Minibinder variants against the Corynebacterium SAV-6107-like HEPN domain-containing protein

The target is the SAV-6107-like HEPN domain-containing protein from Corynebacterium.

Target sequence: MSNVVSATTRFARRVEGAQRLLEGAHIHLAQADRLFFQGDMCSALEYAYRAALRAAGARVAMSSIAARKRKPTSAIEQLRLVGASESLWADRIAGYSRLRLRVSTGVEVKVAAQSVQDLMTIVSNFLHDIEGAQDGSIAA

Starting binder sequence: MSKEQAKRFIAYLEKTIGDIEEKVARLKAMEPPEAKTRESLERMIKFLEDHIAIKKELTELTKAE

Co-folded model of the target and the binder:
């Protein structure tokens, strides 16, 4: 089925997939903001981290890494391969992977509000960076 | 949340709102939109409204103090 689809159609599907991931990232970030406001730091962390993964996936989907057959399974590790700027974003996000895992498994039962806010800020700024670069391309 | 935390959260919301407003403006500049562009615009406006509502509520709570 996919083998008979034109290269143009494949590009269009990747762009659509990237757009859906960006929209999903915004949905998760908005929920994280609400949970943070409500004081639910564990849930806010989870939603902010899910937003980060979607943002990373969107950036990867718009890169040459998306077309590789051999690549890491993690969106964060794939993001690291896209470029130097993206590697810095990946480093910032990866710093929360252990905390998120400990919270999600119940090993960690409290999370500092500042840690959650820092991740939310990283995700918001990352989305702005992705969408600014994307829109500059489109406008041209 | 503490007064300092609330100030930081408000600043974060203001930055996020501004960034989304920029995206909305760029999507509007692509008018007349294809159906997918219009759907994206509607979703981004929803996200903007959500963030403004949180900021407004938080600002009112800090004034009541």
């Amino acid at each position: 089925m996919s083998n008979v689809v034109s290269a143009t159609t494949r590009f269009a599907r990747r762009v659509e997939g990237a757009q859906r991931l960006l929209e999903g990232a915004h949905i998760h970030l908005a929920q994280a903001d609400r949970l943070f406001f409500q004081g639910d730091m564990c849930s806010a962390l989870e939603y902010a981290y899910r937003a980060a993964l979607r943002a990373a996936g969107a950036r990867v989907a718009m890169s040459s890494i998306a077309a590789r057959k051999r690549k890491p399974t993690s969106a964060i590790e794939q993001l690291r391969l896209v470029g130097a700027s993206e590697s810095l974003w990946a480093d910032r996000i990866a710093g929360y992977s252990r905390l998120r895992l400990r919270v999600s498994t119940g090993v960690e039962v409290k999370v500092a509000a500042q840690s959650v806010q820092d991740l939310m800020t990283i995700v918001s700024n990352f989305l702005h960076d992705i969408e600014g670069a994307q829109d500059g391309s489109i406008a041209a | 949340m503490s007064k300092e935390q609330a100030k930081r959260f408000i600043a974060y919301l203001e930055k996020t709102i501004g960034d989304i407003e920029e995206k909305v403006a760029r999507l509007k500049a692509m008018e007349p939109p294809e159906a997918k562009t219009r759907e994206s615009l509607e979703r981004m406006i929803k996200f903007l409204e959500d963030h403004i509502a949180i900021k407004k509520e938080l600002t009112e709570l800090t004034k009541a103090e």

All structures and outcomes below are computed predictions for the binding interface, not measurements.

Trial 1. With the swaps Arg8Ser and Pro33Asn, predicted affinity improves over the starting design. In binder helix 1, Arg8 hydrogen-bonds to target Gln114 and has a backbone hydrogen bond with target Gln117. Ser8 gives up the first, keeps the second and adds a further hydrogen bond to Gln117, suggesting that a short hydroxyl side chain suits this spot. Binder loop position 33 has no lasting target contact in either form. Neither swap can be credited alone, and the pair becomes the incumbent, the design on which further swaps are made.

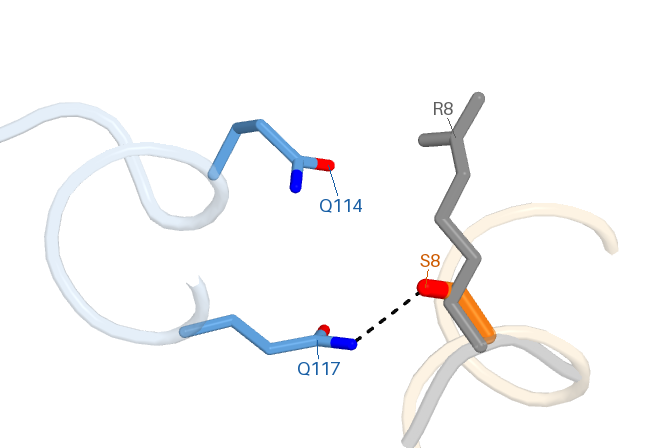
Arg8Ser beside target Gln114 and Gln117, with the old side chain gray, the new one orange and target residues blue. Only one of the repeated predictions is pictured each time, with dashes for its possible hydrogen bonds; some don't hold up in repeat predictions, and the text doesn't count them.

Trial 2. As a variant of the incumbent, Phe47Val is predicted to be a stronger binder. Valine, in helix 2, rests against target His26 and Ile27 just as the aromatic ring does. Elsewhere, binder Lys23 moves its salt bridge from target Asp135 to Glu131 and reaches target His26, while binder Met44 meets target Glu23. The smaller side chain may let neighboring residues settle more comfortably against the target. Val47 is carried forward.

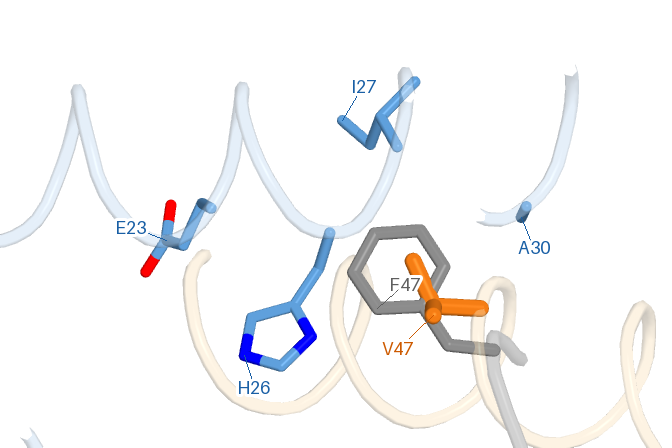
Phe47Val with target Glu23, His26, Ile27 and Ala30.

Trial 3. For Phe9Lys with Asp19Leu, both in helix 1, computed affinity is sharply down. Binder Phe9 lies against target Asp33, Phe36, Phe37 and Met120. Lysine gains a salt bridge to Asp33 and a hydrogen bond to target Gln117 but loses Phe37 and Met120, and binder Ser8 and Tyr12 lose their hydrogen bonds to the target. Leu19 retains the aspartate's contact with target His128 and adds His26, Leu127 and Glu131. Placing a charge in a largely hydrophobic patch is a plausible cause, although the swaps are not separated. The incumbent stands.

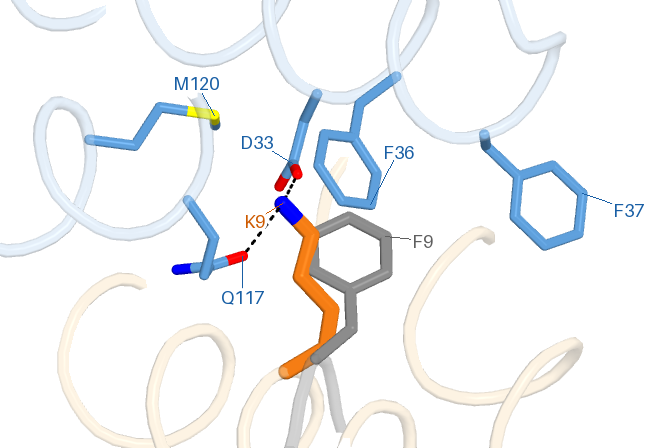
Phe9Lys among target Asp33, Phe36, Phe37, Gln117 and Met120.

Trial 4. Val47Ala with Ala53Val seems to leave predicted affinity intact. In helix 2, Ala47 still touches target His26 but no longer reaches Ile27, while position 53 only grazes target Arg34 with either side chain. Packing is redistributed elsewhere: binder Ile20 gains target His26, for example, and binder Phe9 loses target Phe37. Such gains and losses may cancel. Neither swap is kept.

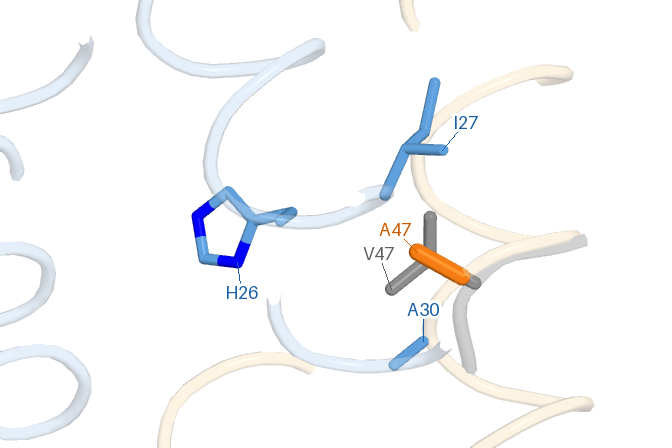
Val47Ala beside target His26, Ile27 and Ala30.

Trial 5. With Asp19Asn, the incumbent's modelled affinity is retained. Both side chains lie against target His128 from helix 1, so the negative charge appears dispensable for this contact. Binder Arg43 also comes near the similarly charged target Arg20, without an evident net cost. Asp19 stays.

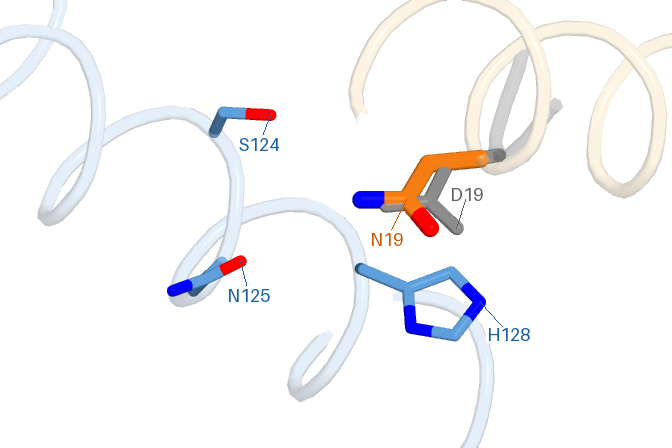
Asp19Asn near target Ser124, Asn125 and His128.

Trial 6. The variant carrying Leu13Gln and Ile54Leu is predicted to bind about as well as the incumbent. In helix 1, Leu13 hardly reaches target Asp33, whereas the glutamine amide hydrogen-bonds to it. In helix 2, Leu54 preserves its isomer's packing against target Asp33, Arg34 and Phe37. Binder Ser8 loses its backbone hydrogen bond with target Gln117, which may offset the new bond. The incumbent is unchanged.

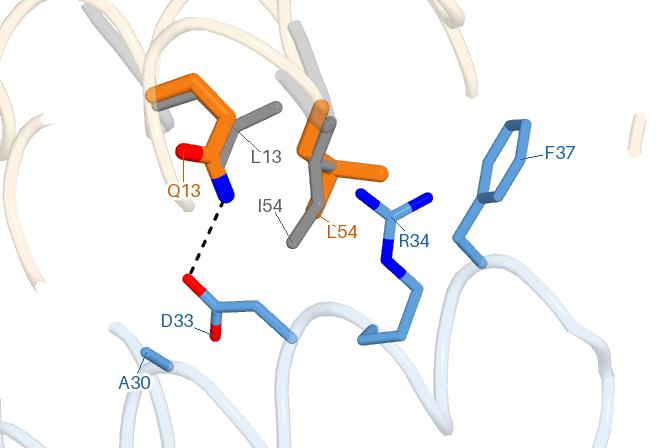
Ile54Leu and Leu13Gln with target Ala30, Asp33, Arg34 and Phe37.

Trial 7. For Phe9Thr, computed affinity is down. Threonine keeps contact with target Phe36 and hydrogen-bonds to target Gln117, but the ring's packing against target Asp33, Phe37 and Met120 is gone. This single swap suggests that a polar contact cannot replace the broad nonpolar surface of phenylalanine. Phe9 stays.

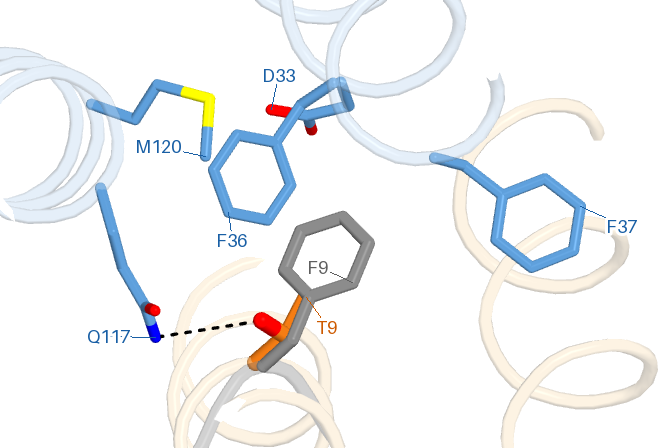
Phe9Thr among target Asp33, Phe36, Phe37, Gln117 and Met120.

Trial 8. Lys23Leu with Met44Arg seems to enhance predicted affinity. In helix 1, Leu23 packs against target Glu131 but gives up the lysine's salt bridge to it and its contact with target His26. In helix 2, Arg44 trades the methionine's packing against target Glu23 and His26 for a salt bridge to Glu131 and a hydrogen bond to target Gln134. The positive partner of Glu131 thus passes between binder helices, to a guanidinium group able to engage an acid and an amide together. The binder also shifts, bringing its Ile20 against target His26 and its Arg26 into a hydrogen bond with the Glu131 backbone. The gain belongs to the pair, and both swaps join the incumbent.

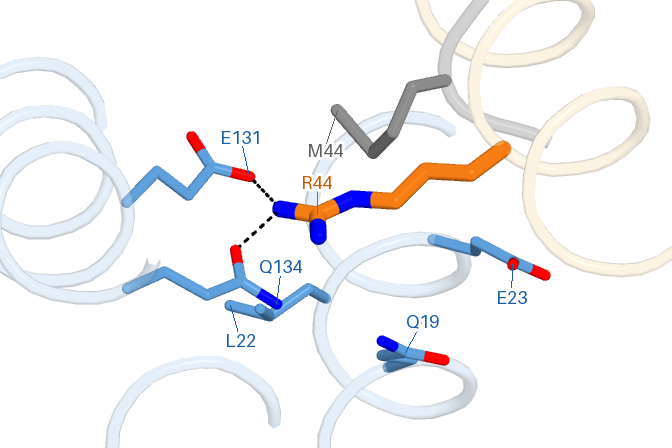
Met44Arg near target Glu23, Glu131 and Gln134, with the old binder laid onto the new pose.

Trial 9. With Phe9Asn, modelled affinity is greatly diminished versus the incumbent. The binder adopts a different pose, in which position 9 leaves target Asp33, Phe36 and Phe37 to lie against target Thr105 and hydrogen-bond to its backbone. A small polar amide probably cannot anchor helix 1 on the aromatic patch. The swap is dropped.

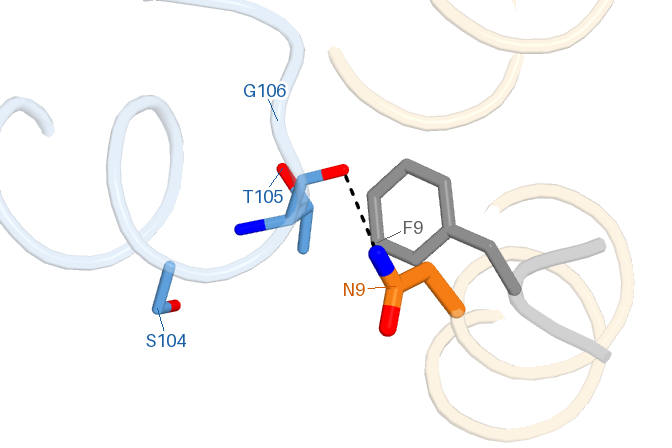
Phe9Asn near target Ser104, Thr105 and Gly106, with the old binder laid onto the new pose.

Trial 10. Tyr12His with Glu65Leu is expected to give a binder about as effective as the incumbent. In helix 1, Tyr12 hydrogen-bonds to target Asp33 and packs against Asp33, Met120 and Thr121, whereas the shorter histidine keeps only Met120. At the binder's C-terminus, either residue 65 touches target Phe37. The contacts do not explain why the losses cost so little, although leucine may suit the aromatic neighbor well enough to compensate. Neither swap is kept.

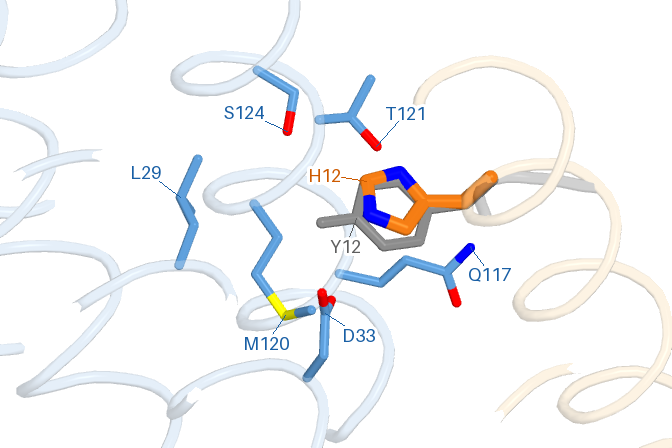
Tyr12His with nearby target residues, including Asp33, Met120 and Thr121.

Trial 11. For Phe9Ile with Leu58Glu, predicted affinity is far down. In the incumbent, Phe9 contacts target Asp33, Phe36 and Phe37, and Leu58 of helix 2 contacts target Asp33, Arg34 and Phe37. The variant cannot be placed reliably on the target, so its contacts are unknown. Losing the ring and bringing an acid toward Asp33 could each be harmful, but their shares cannot be separated. The incumbent stands.

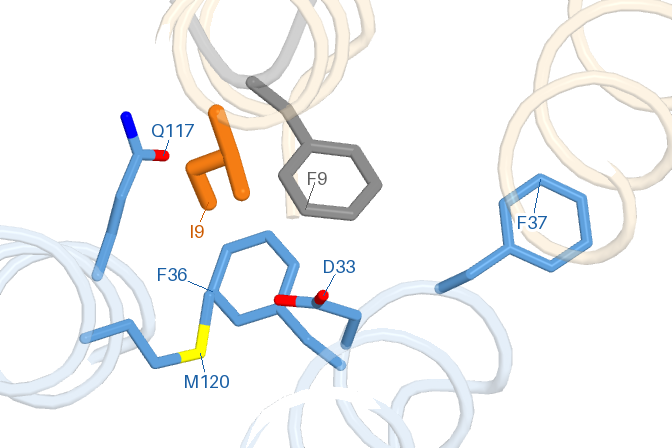
Phe9Ile near target Asp33, Phe36 and Phe37, with the variant laid onto the earlier design's pose.

Trial 12. Ser8Glu with Glu65Leu seems to leave computed affinity intact. Binder Glu8 replaces the serine's hydrogen bonds to target Gln117 with packing and hydrogen-bonds to target Gln114, but it also approaches the negative charge of target Asp118. Binder Leu65 again preserves the contact with target Phe37. Attraction and repulsion may roughly balance, and neither swap is adopted.

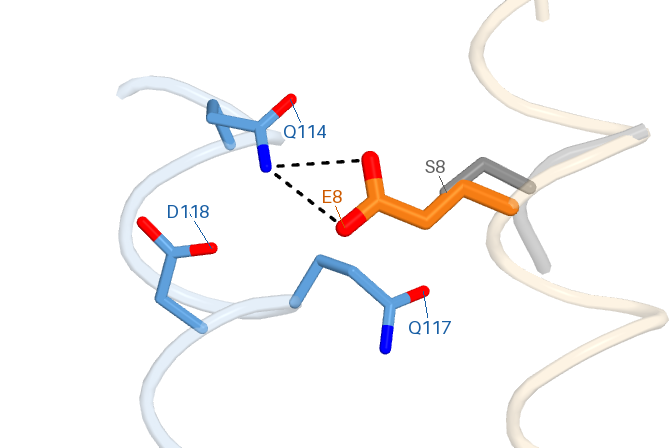
Ser8Glu beside target Gln114, Gln117 and Asp118.

Trial 13. With Arg43His, predicted affinity is retained. Arg43, in helix 2, forms salt bridges with target Glu16 and Glu23 but also lies against the positive target Arg20. Histidine simply hydrogen-bonds to Glu23. On this surface of mixed charge, relief from repulsion may compensate for the lost salt bridges. Arg43 stays.

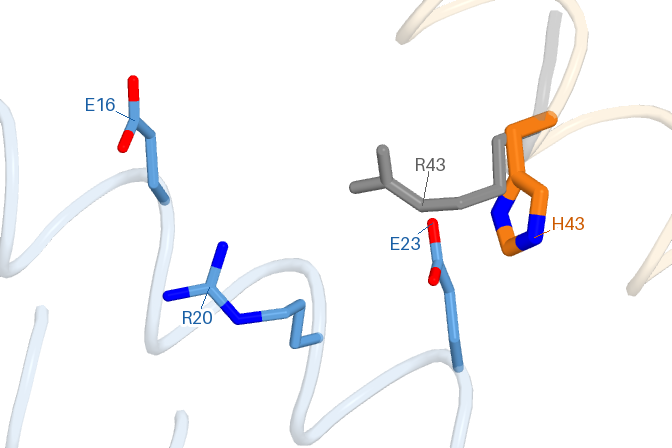
Arg43His with target Glu16, Arg20 and Glu23.

Trial 14. As a variant of the incumbent, Ser8Glu with Arg44Ile is a weaker predicted binder. Glu8 makes the same contacts as in trial 12. Ile44 rests against target His26 and cannot supply the arginine's salt bridge to target Glu131 or its hydrogen bond to Gln134. The pose shifts, and binder Arg26 loses its bond to the Glu131 backbone. Because Ser8Glu is tolerated in its earlier pairing, losing Arg44 is the likelier cause, though that swap is not tested alone. Both swaps are dropped.

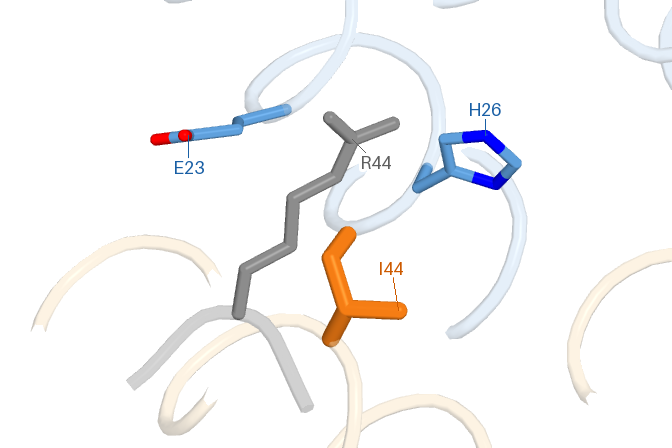
Arg44Ile near target Glu23 and His26, with the old binder laid onto the new pose.

Trial 15. For Ile54Val, modelled affinity is essentially flat. In the incumbent's pose, this helix 2 position meets target Ala30 and Arg34, and valine keeps both contacts. The extra carbon of isoleucine appears to add little. Ile54 stays.

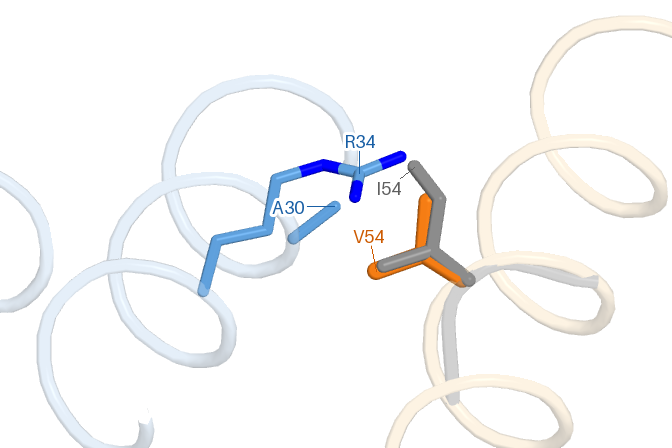
Ile54Val beside target Ala30 and Arg34.

Trial 16. Leu48Thr seems to leave predicted affinity unchanged. Leu48, in helix 2, touches target His26, whereas the smaller, polar threonine has no persistent target contact. Binder Ile20 also loses His26, while binder Arg44 gains packing against target Glu23. These contacts with His26 therefore appear minor or replaceable. The swap is not kept.

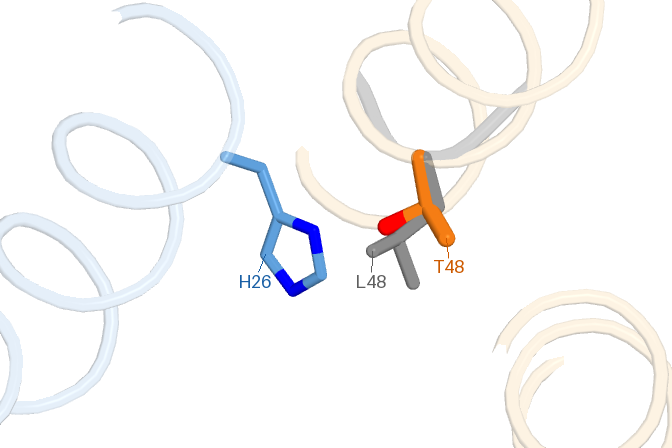
Leu48Thr beside target His26.

The best design overall is the incumbent from trial 8, which carries Arg8Ser, Lys23Leu, Pro33Asn, Met44Arg and Phe47Val. Its predicted binding is far better than that of the starting design, and its interface is modelled with confidence.

Final binder sequence: MSKEQAKSFIAYLEKTIGDIEELVARLKAMEPNEAKTRESLERRIKVLEDHIAIKKELTELTKAE

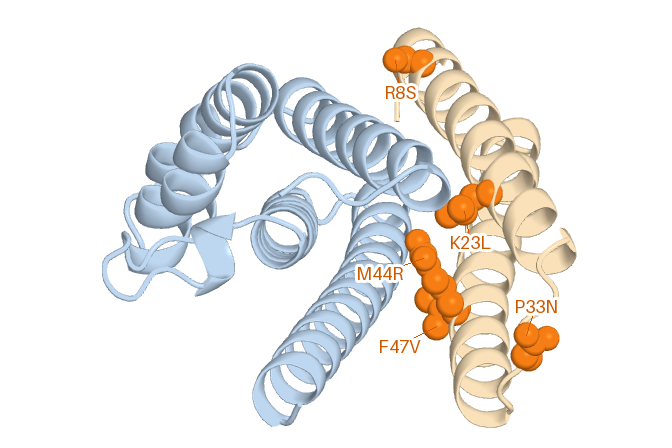
The whole final complex, with the target pale blue, the binder pale orange and side chains that differ from the start as orange spheres.

The predictions favor a binder that covers target Phe36 and Phe37 with hydrophobic side chains. Binder Phe9 is the clearest anchor, accompanied by Met1, Leu58 and Leu61. They also favor arginine at binder position 44, alongside Leu23, to engage target Glu131 and Gln134, and a compact nonpolar residue such as valine at position 47, beside target Ile27. Serine at binder position 8 bonds to target Gln117, though its separate benefit is unresolved.

Binder positions 12, 13, 19, 43, 48, 53, 54 and 65 each accept at least one alternative with little predicted change, several only as part of a pair. The predictions argue against polar or charged residues at position 9, the combination of Ile9 and Glu58, a bulky ring at position 47 and, probably, a nonpolar replacement for Arg44. Above all, they favor keeping aromatic packing at position 9 over trading it for a new hydrogen bond or salt bridge.